User: The target is a STAS/SEC14 domain-containing protein from Cytophagales.

Target sequence: MTEFEVLADTPKYSIKLNPEVPCLMIKWRGDMESESYRQALNDTIVWMKERQISKIINDDRKIKKGLAPKDQKWAMGDWLERALEAGYQSMAIIEERDFFKRFPATQLSAMTRMHFQGLVKIEYFSTVKAAEEWIKVA

Starting nanobody, numbered sequentially along the chain: DVQLQASGGGSVQAGGSLRLSCVASQNISSFSFSGWYRQVPGSQRERVALIRDDNALYAGSVEGRFTISRDNAKNSIYLQMNNLKPEDSAVYYCRAASRSSYWGQGTQVTVSS

Predicted structure:
Amino acid sequence: MTEFEVLADTPKYSIKLNPEVPCLMIKWRGDMESESYRQALNDTIVWMKERQISKIINDDRKIKKGLAPKDQKWAMGDWLERALEAGYQSMAIIEERDFFKRFPATQLSAMTRMHFQGLVKIEYFSTVKAAEEWIKVA
Amino acid sequence: DVQLQASGGGSVQAGGSLRLSCVASQNISSFSFSGWYRQVPGSQRERVALIRDDNALYAGSVEGRFTISRDNAKNSIYLQMNNLKPEDSAVYYCRAASRSSYWGQGTQVTVSS
Repeated sequence: MTEFEVLADTPKYSIKLNPEVPCLMIKWRGDMESESYRQALNDTIVWMKERQISKIINDDRKIKKGLAPKDQKWAMGDWLERALEAGYQSMAIIEERDFFKRFPATQLSAMTRMHFQGLVKIEYFSTVKAAEEWIKVA
Repeated sequence: DVQLQASGGGSVQAGGSLRLSCVASQNISSFSFSGWYRQVPGSQRERVALIRDDNALYAGSVEGRFTISRDNAKNSIYLQMNNLKPEDSAVYYCRAASRSSYWGQGTQVTVSS
């Protein structure tokens, strides 16, 4: 089993590098606060630039509530612009199957909105394996 | 290096239209995205519109009034600005970006009441 390089490790999230794709792998350890969310996404800009990474796997399975509207606006504005400059192209999102049953469509994430607008490729999965297989060719 | 030349600014009355053009010295299809930004003195430069392939993202204050487009054959990026308002007055900058950004030198838009 290959251990992936750990690029960030905080109480709220981790970021690892999967060199075989290559991609960043973000894993959330619980609900996102504005500060932790923005910090994690700012970290992805650093690593996408430094390691020439364009792809992200985002593991949301431990998240139980949606983002604040202010953070969604920030992600679709400031973060997205910097991410596109850094080479961002696609994201695989790993969520529990019934996440949207608990959080109606009015709580759509900024990432879902980016996909709807056609600027990046985003797909949803229930397993890490499926996400890894898709992101290789996305 | 990439050179971007912005043009098409000017003075118009509120409700009028302008079309900004930005010509790149290199193939714009090689960039991750292009866009238009604006800045008034004393404020931060703000995003107006981005385009990647044929998909666009607009600032809420201009949605429905402005249209960004590109012409790869002419290495050009355009911003069609309709129903202009005094608060649209600014210097407008075009941008082309991939792993780094290139900016035009700006074109002034002034909208009078």

Expert: All structures and effects here are computed predictions, assessed at the binding interface, rather than measurements.

User: In the binder's CDR1, S32 hydrogen-bonds to the backbone of target L84, and F33 rests against target L84 and E85. Categorise S32G+F33W: predicted to enhance affinity, reduce it or leave it alone?

Expert: Affinity-reducing, as modelled, with no reliable pose. Glycine removes a hydroxyl and tryptophan adds bulk, so either could be responsible. The starting design remains the baseline.

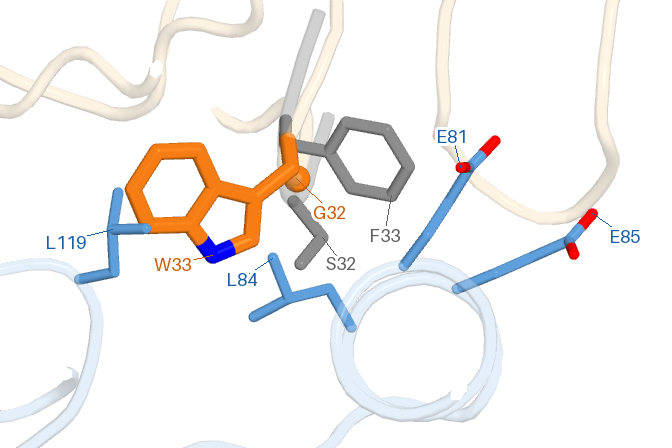
S32G+F33W overlaid on the earlier pose near target E81, L84, E85 and L119, with old side chains gray, new ones orange and target residues blue. Here and below, any dashes link polar atoms that lie close in one sampled model; some don't hold up in repeat predictions, and the text doesn't count them.

User: Binder N55 touches target G118 and hydrogen-bonds to its backbone, while binder R95 forms salt bridges with target E81 and E85. Does N55S+R95N leave the target bound more firmly?

Expert: No, less firmly by prediction, and the placement becomes uncertain. Losing the positive charge beside the glutamates is a plausible cause, but the shorter serine may also matter.

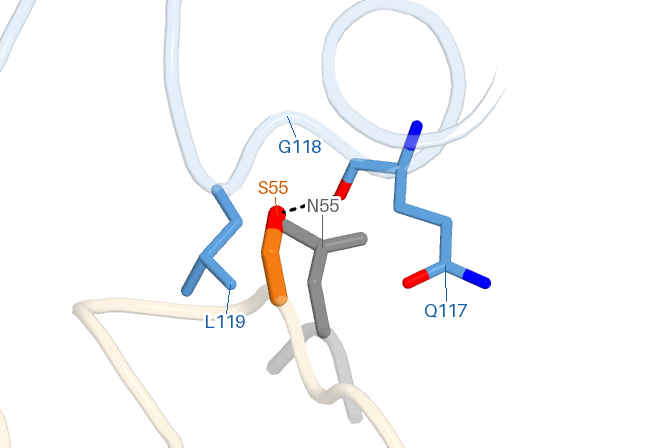
N55S beside target Q117, G118 and L119.

User: A97, in CDR3, only grazes target E85. Does the A97L variant hold on more tightly?

Expert: Seemingly not; its predicted grip loosens. No dependable pose emerges. A branched, oily side chain may be a poor neighbour for the charged glutamate.

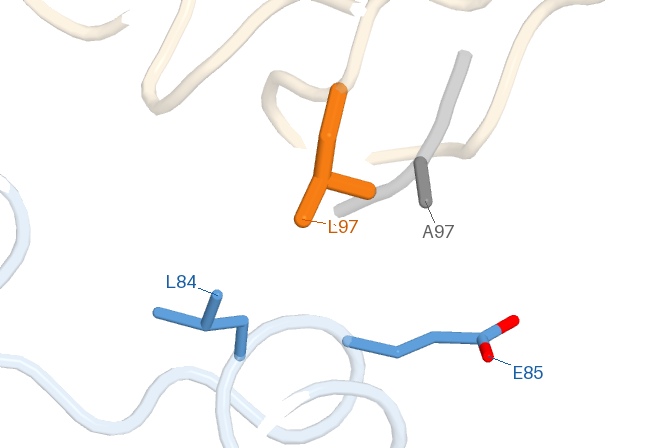
A97L near target L84 and E85.

User: S32L alone replaces the serine that bonds to the backbone of target L84. Does it bind more tightly than the baseline?

Expert: No; predicted binding is weaker, and the model cannot settle on an arrangement. Leucine's side chain cannot hydrogen-bond, which suggests this spot prefers a polar group.

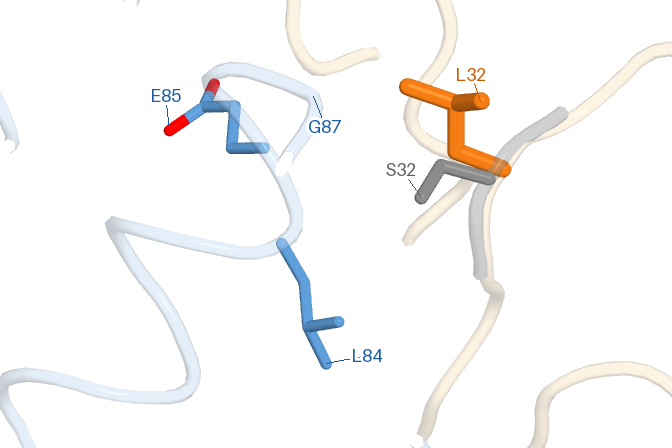
S32L overlaid on the earlier pose, with target L84, E85 and G87.

User: A56, in CDR2, has no lasting target contact, and A97 just brushes target E85. Could A56T+A97H weaken the interaction?

Expert: Unlikely; it is predicted to strengthen it, and becomes the baseline. H97 lies against target E85 and hydrogen-bonds to its backbone, while T56 skims target G118 and L119. Binder L50 also meets target L119, though binder R99 and S101 lose hydrogen bonds to target A86 and E85, respectively. Histidine's polar ring may suit this site where leucine did not, but this step cannot separate the two swaps.

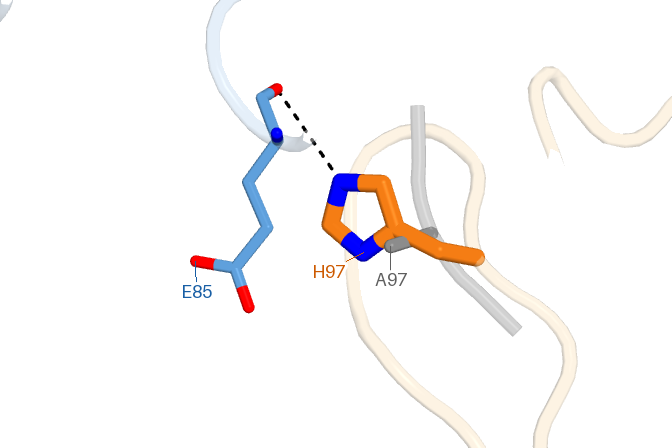
A97H beside target E85.

User: Binder S101 now has no steady contact with the target. Describe the predicted binding consequence of S101G.

Expert: Decline. It is a large one, with no trustworthy pose. The contacts do not explain it, though glycine might make CDR3 too flexible.

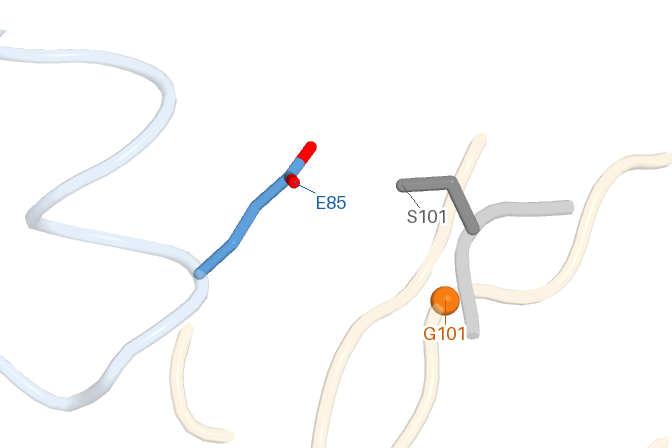
S101G near target E85.

User: Binder R95 pairs with target E81 and E85 and leans on the latter, while S101 has no stable partner. How would you categorise R95K+S101Y?

Expert: Strongly affinity-reducing in the prediction, leaving the docking unresolved. Lysine keeps the charge but lacks arginine's broad, forked tip for bridging glutamates. However, position 101 has already proved sensitive, so the tyrosine could equally be at fault.

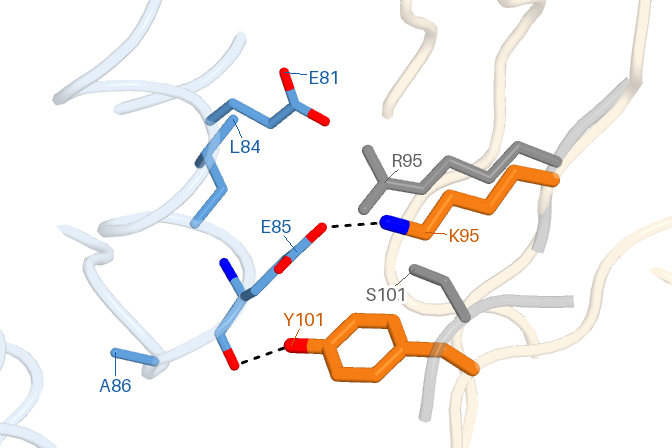
R95K+S101Y near target E81, L84, E85 and A86.

User: In this baseline, binder S32 no longer makes a consistent contact. Is the target held more firmly with S32D?

Expert: Yes, far more firmly, as computed, and the swap is carried forward. D32 hydrogen-bonds to target Q89. Binder R52 gains contact with target L119, while binder F33 loses its contact with target E85. The carboxylate probably offers glutamine a good hydrogen-bond acceptor, which neither leucine nor glycine could supply.

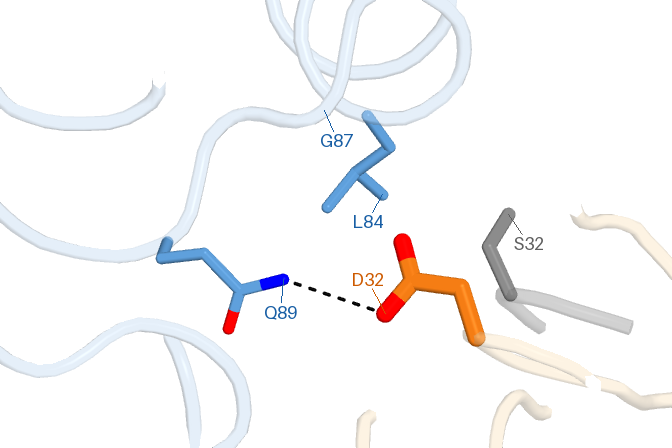
S32D with target L84, G87 and Q89.

User: Binder N55 still touches and bonds to target G118, and R95 still bridges target E81 and E85. Does N55S+R95V tighten the hold?

Expert: Seemingly not; the modelled grip loosens sharply and no convincing pose is found. Valine cannot form salt bridges, and serine may fall short of G118. The blame cannot be divided between them.

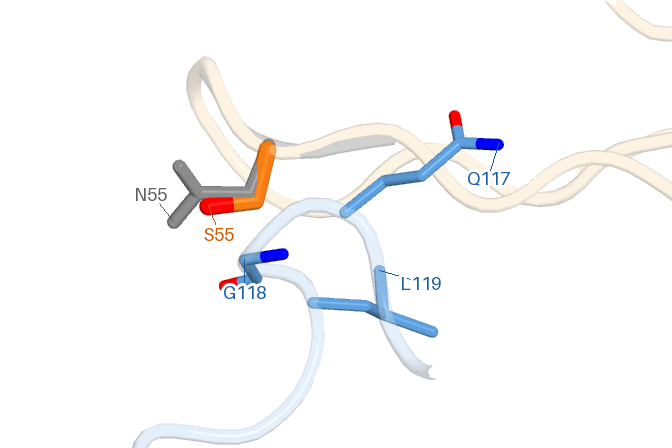
N55S overlaid on the earlier pose, by target Q117, G118 and L119.

User: Binder F33 sits against target L84. Does F33L bind the target more tightly?

Expert: No; binding is expected to be much weaker, with the binder's position in doubt. Leucine is still hydrophobic, so the size and flat face of phenylalanine seem to matter.

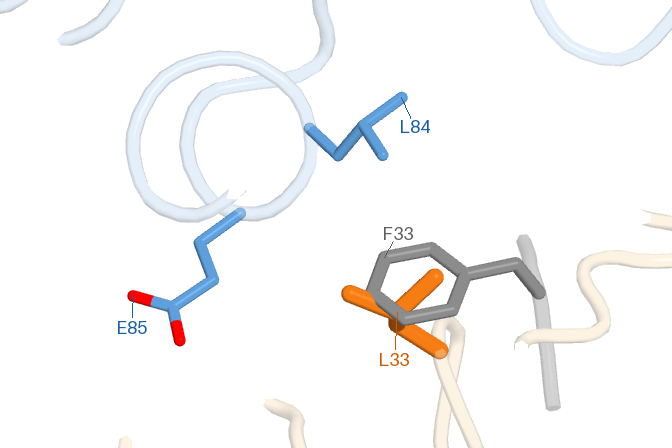
F33L next to target L84 and E85.

User: R52, in CDR2, hydrogen-bonds to the backbones of target Y88 and L119 and lies along L119. Could R52S weaken the interaction?

Expert: Yes, it likely weakens it greatly; the prediction yields no reliable complex. Serine is probably too short to reach the backbone groups that arginine ties together.

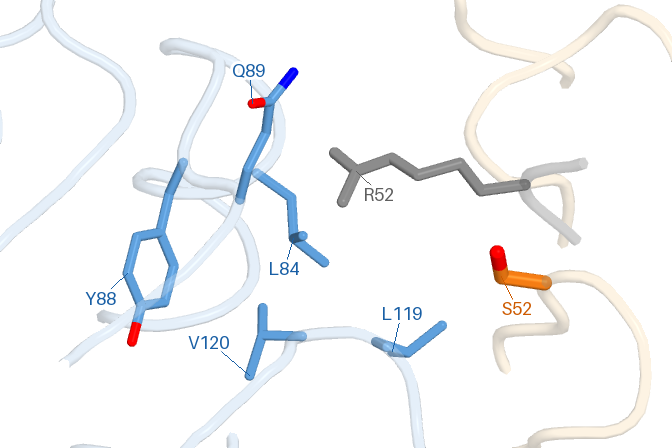
R52S facing target L84, Y88, Q89, L119 and V120.

User: Binder H97 touches target E85 and bonds to its backbone. What is the predicted consequence of reverting it with H97A?

Expert: Decline. A97 makes no steady contact, and binder R95 stops leaning on target E85. Binder R52 picks up target Q89, and binder R99 bonds to the backbones of target M48 and Q52, but these apparently do not compensate. This isolates a contribution from histidine, which stays in the baseline.

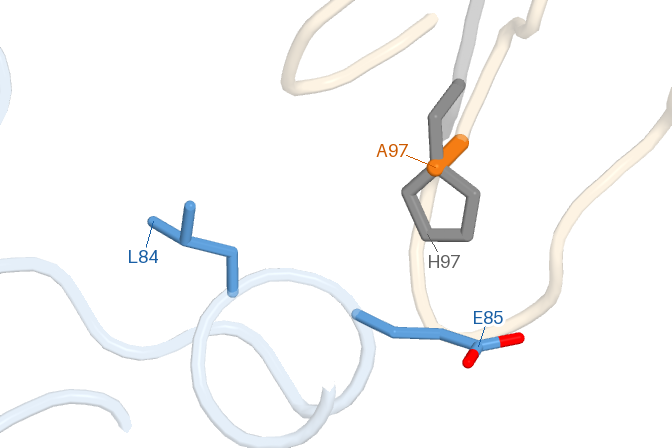
H97A near target L84 and E85.

User: R52V replaces the arginine linking the backbones of target Y88 and L119. Which category does it fall into?

Expert: Affinity-reducing, by a wide predicted margin, and without a credible pose. Valine could in principle nestle against a leucine, but it lacks both the reach and the hydrogen-bond donors of arginine.

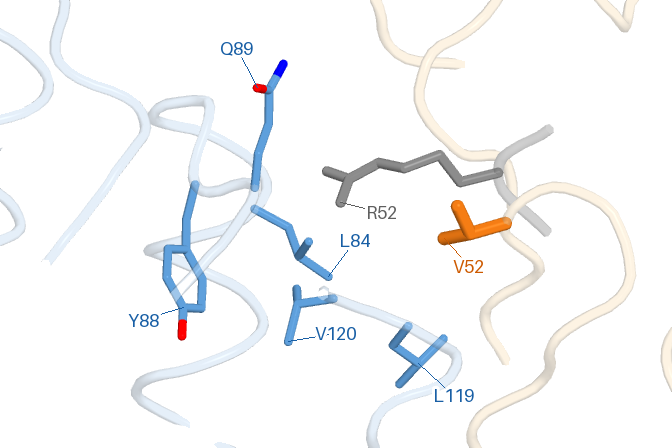
R52V with target L84, Y88, Q89, L119 and V120.

User: What about R52T, at that same contact with target Y88 and L119? Is the target bound more firmly?

Expert: No, much less firmly in the model, and again the placement is unclear. Adding a hydroxyl to a valine-sized residue is not enough, so all three replacements point to a need for length.

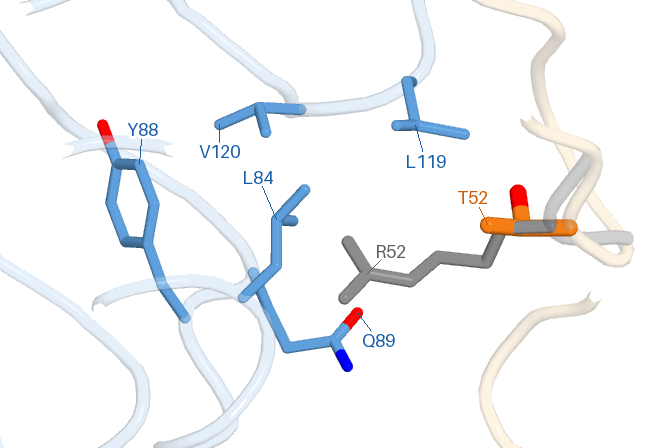
R52T overlaid on the earlier pose, with target L84, Y88, Q89, L119 and V120.

User: Binder T56 lightly brushes the target loop from F116 to L119. Does T56W hold on more tightly?

Expert: Seemingly not; the computed grip loosens. W56 only skims target Q117, G118 and L119, so its large ring appears to find no pocket. The contacts say little else about the drop.

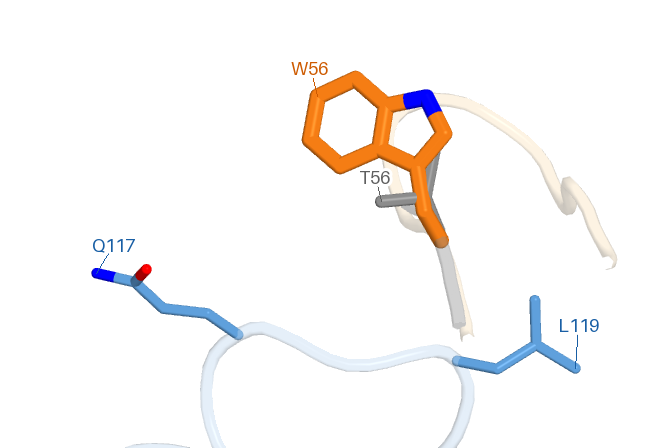
T56W beside target Q117 and L119.

User: F33H changes the ring resting on target L84. Is binding tighter than in the baseline?

Expert: No; it is predicted to be far weaker, with no well-defined pose. Histidine is flat but smaller and more polar, likely a poor match for leucine. Together with F33L, this suggests the site needs both an aromatic shape and a nonpolar surface.

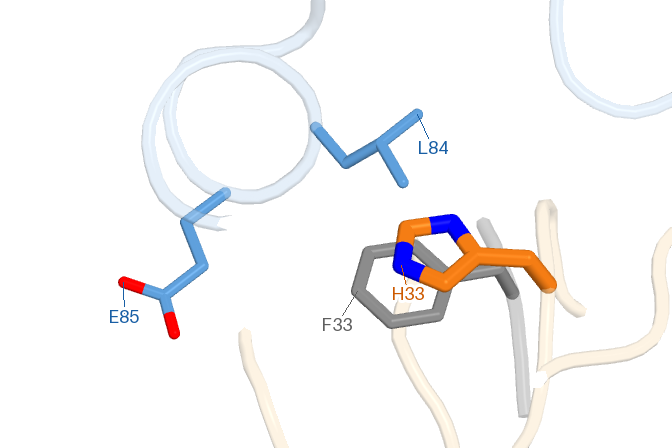
F33H against target L84 and E85.

User: Binder N55 contacts target G118 and hydrogen-bonds to its backbone. Could N55R weaken the interaction?

Expert: Unlikely; the prediction is that it strengthens it, making this the baseline. R55 stretches along target G118, L119 and K121 and hydrogen-bonds to the backbone of L119. Binder F33 also gains contact with target L119. The wider coverage seems to outweigh having a positive charge close to K121.

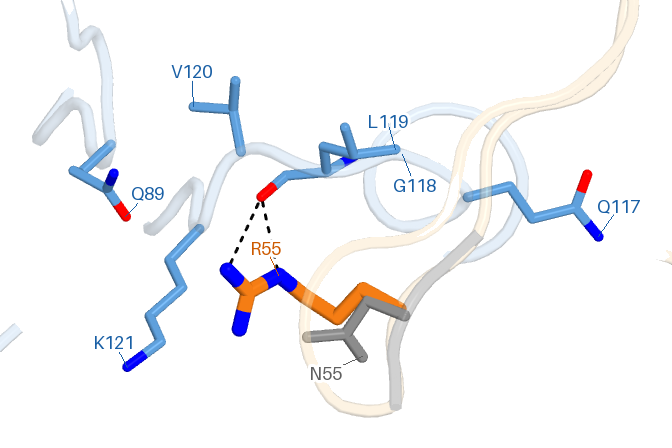
N55R alongside target Q89, Q117 to V120, and K121.

User: Binder R55 spans target G118, L119 and K121, bonding to the L119 backbone near the lysine's like charge. Give a verdict on the predicted effect of R55I.

Expert: Decline, and a steep one. I55 touches only target G118. Binder D32 loses its bond to target Q89, and binder F33 leaves target L119. Binder L57 gains contact with target F116 and Q117, and the backbone of binder Y58 bonds to Q117, hinting at a shifted fit. Removing the charge clash apparently cannot repay the lost reach and hydrogen bonding.

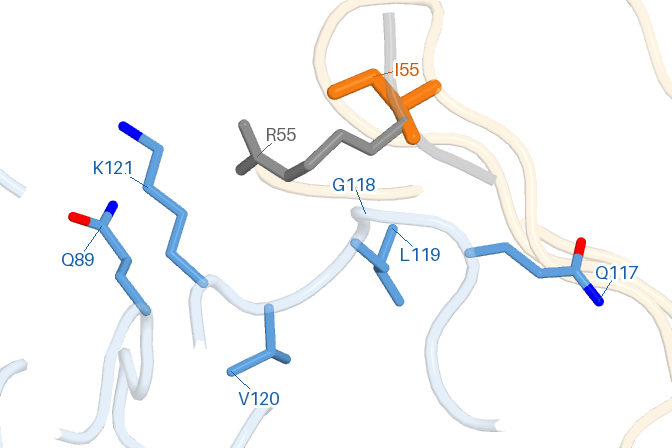
R55I alongside target Q89, Q117 to V120, and K121.

User: Which design comes out best overall?

Expert: The one carrying S32D+N55R+A56T+A97H, which has a confidently modelled interface and is predicted to bind far better than the start.

Its sequence is: DVQLQASGGGSVQAGGSLRLSCVASQNISSFDFSGWYRQVPGSQRERVALIRDDRTLYAGSVEGRFTISRDNAKNSIYLQMNNLKPEDSAVYYCRAHSRSSYWGQGTQVTVSS

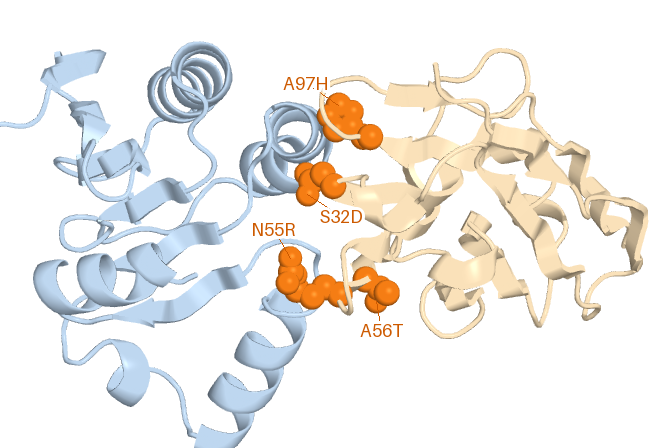
The whole final complex, with the target pale blue, the binder pale orange and the side chains that differ from the start as orange spheres.

User: What does this target want from a binder?

Expert: At the target's acidic helix, the predictions favor positive and polar partners. Binder R95 bridges target E81 and E85, framework residues Y37 and R47 engage E81, and H97 bonds to the backbone of E85. Keeping R95 looks prudent, although it was only ever replaced alongside another swap.

Around the target's loops, they favor long hydrogen-bond donors: binder R52 for the backbones of Y88 and L119, and R55 for the stretch from G118 to K121. Target Q89 suits a short acceptor, binder D32. Target L84 and L119 want nonpolar cover, with binder F33 touching both and L50 and L57 against L119. Binder T56 makes a backbone-to-backbone bond with target G118 in the final model, though the benefit of threonine itself is not isolated.

The predictions argue against short residues at binder position 52, leucine at 32 or 97, leucine or histidine at 33, isoleucine at 55 and tryptophan at 56. They also favor leaving S101 alone, even though it makes no steady contact.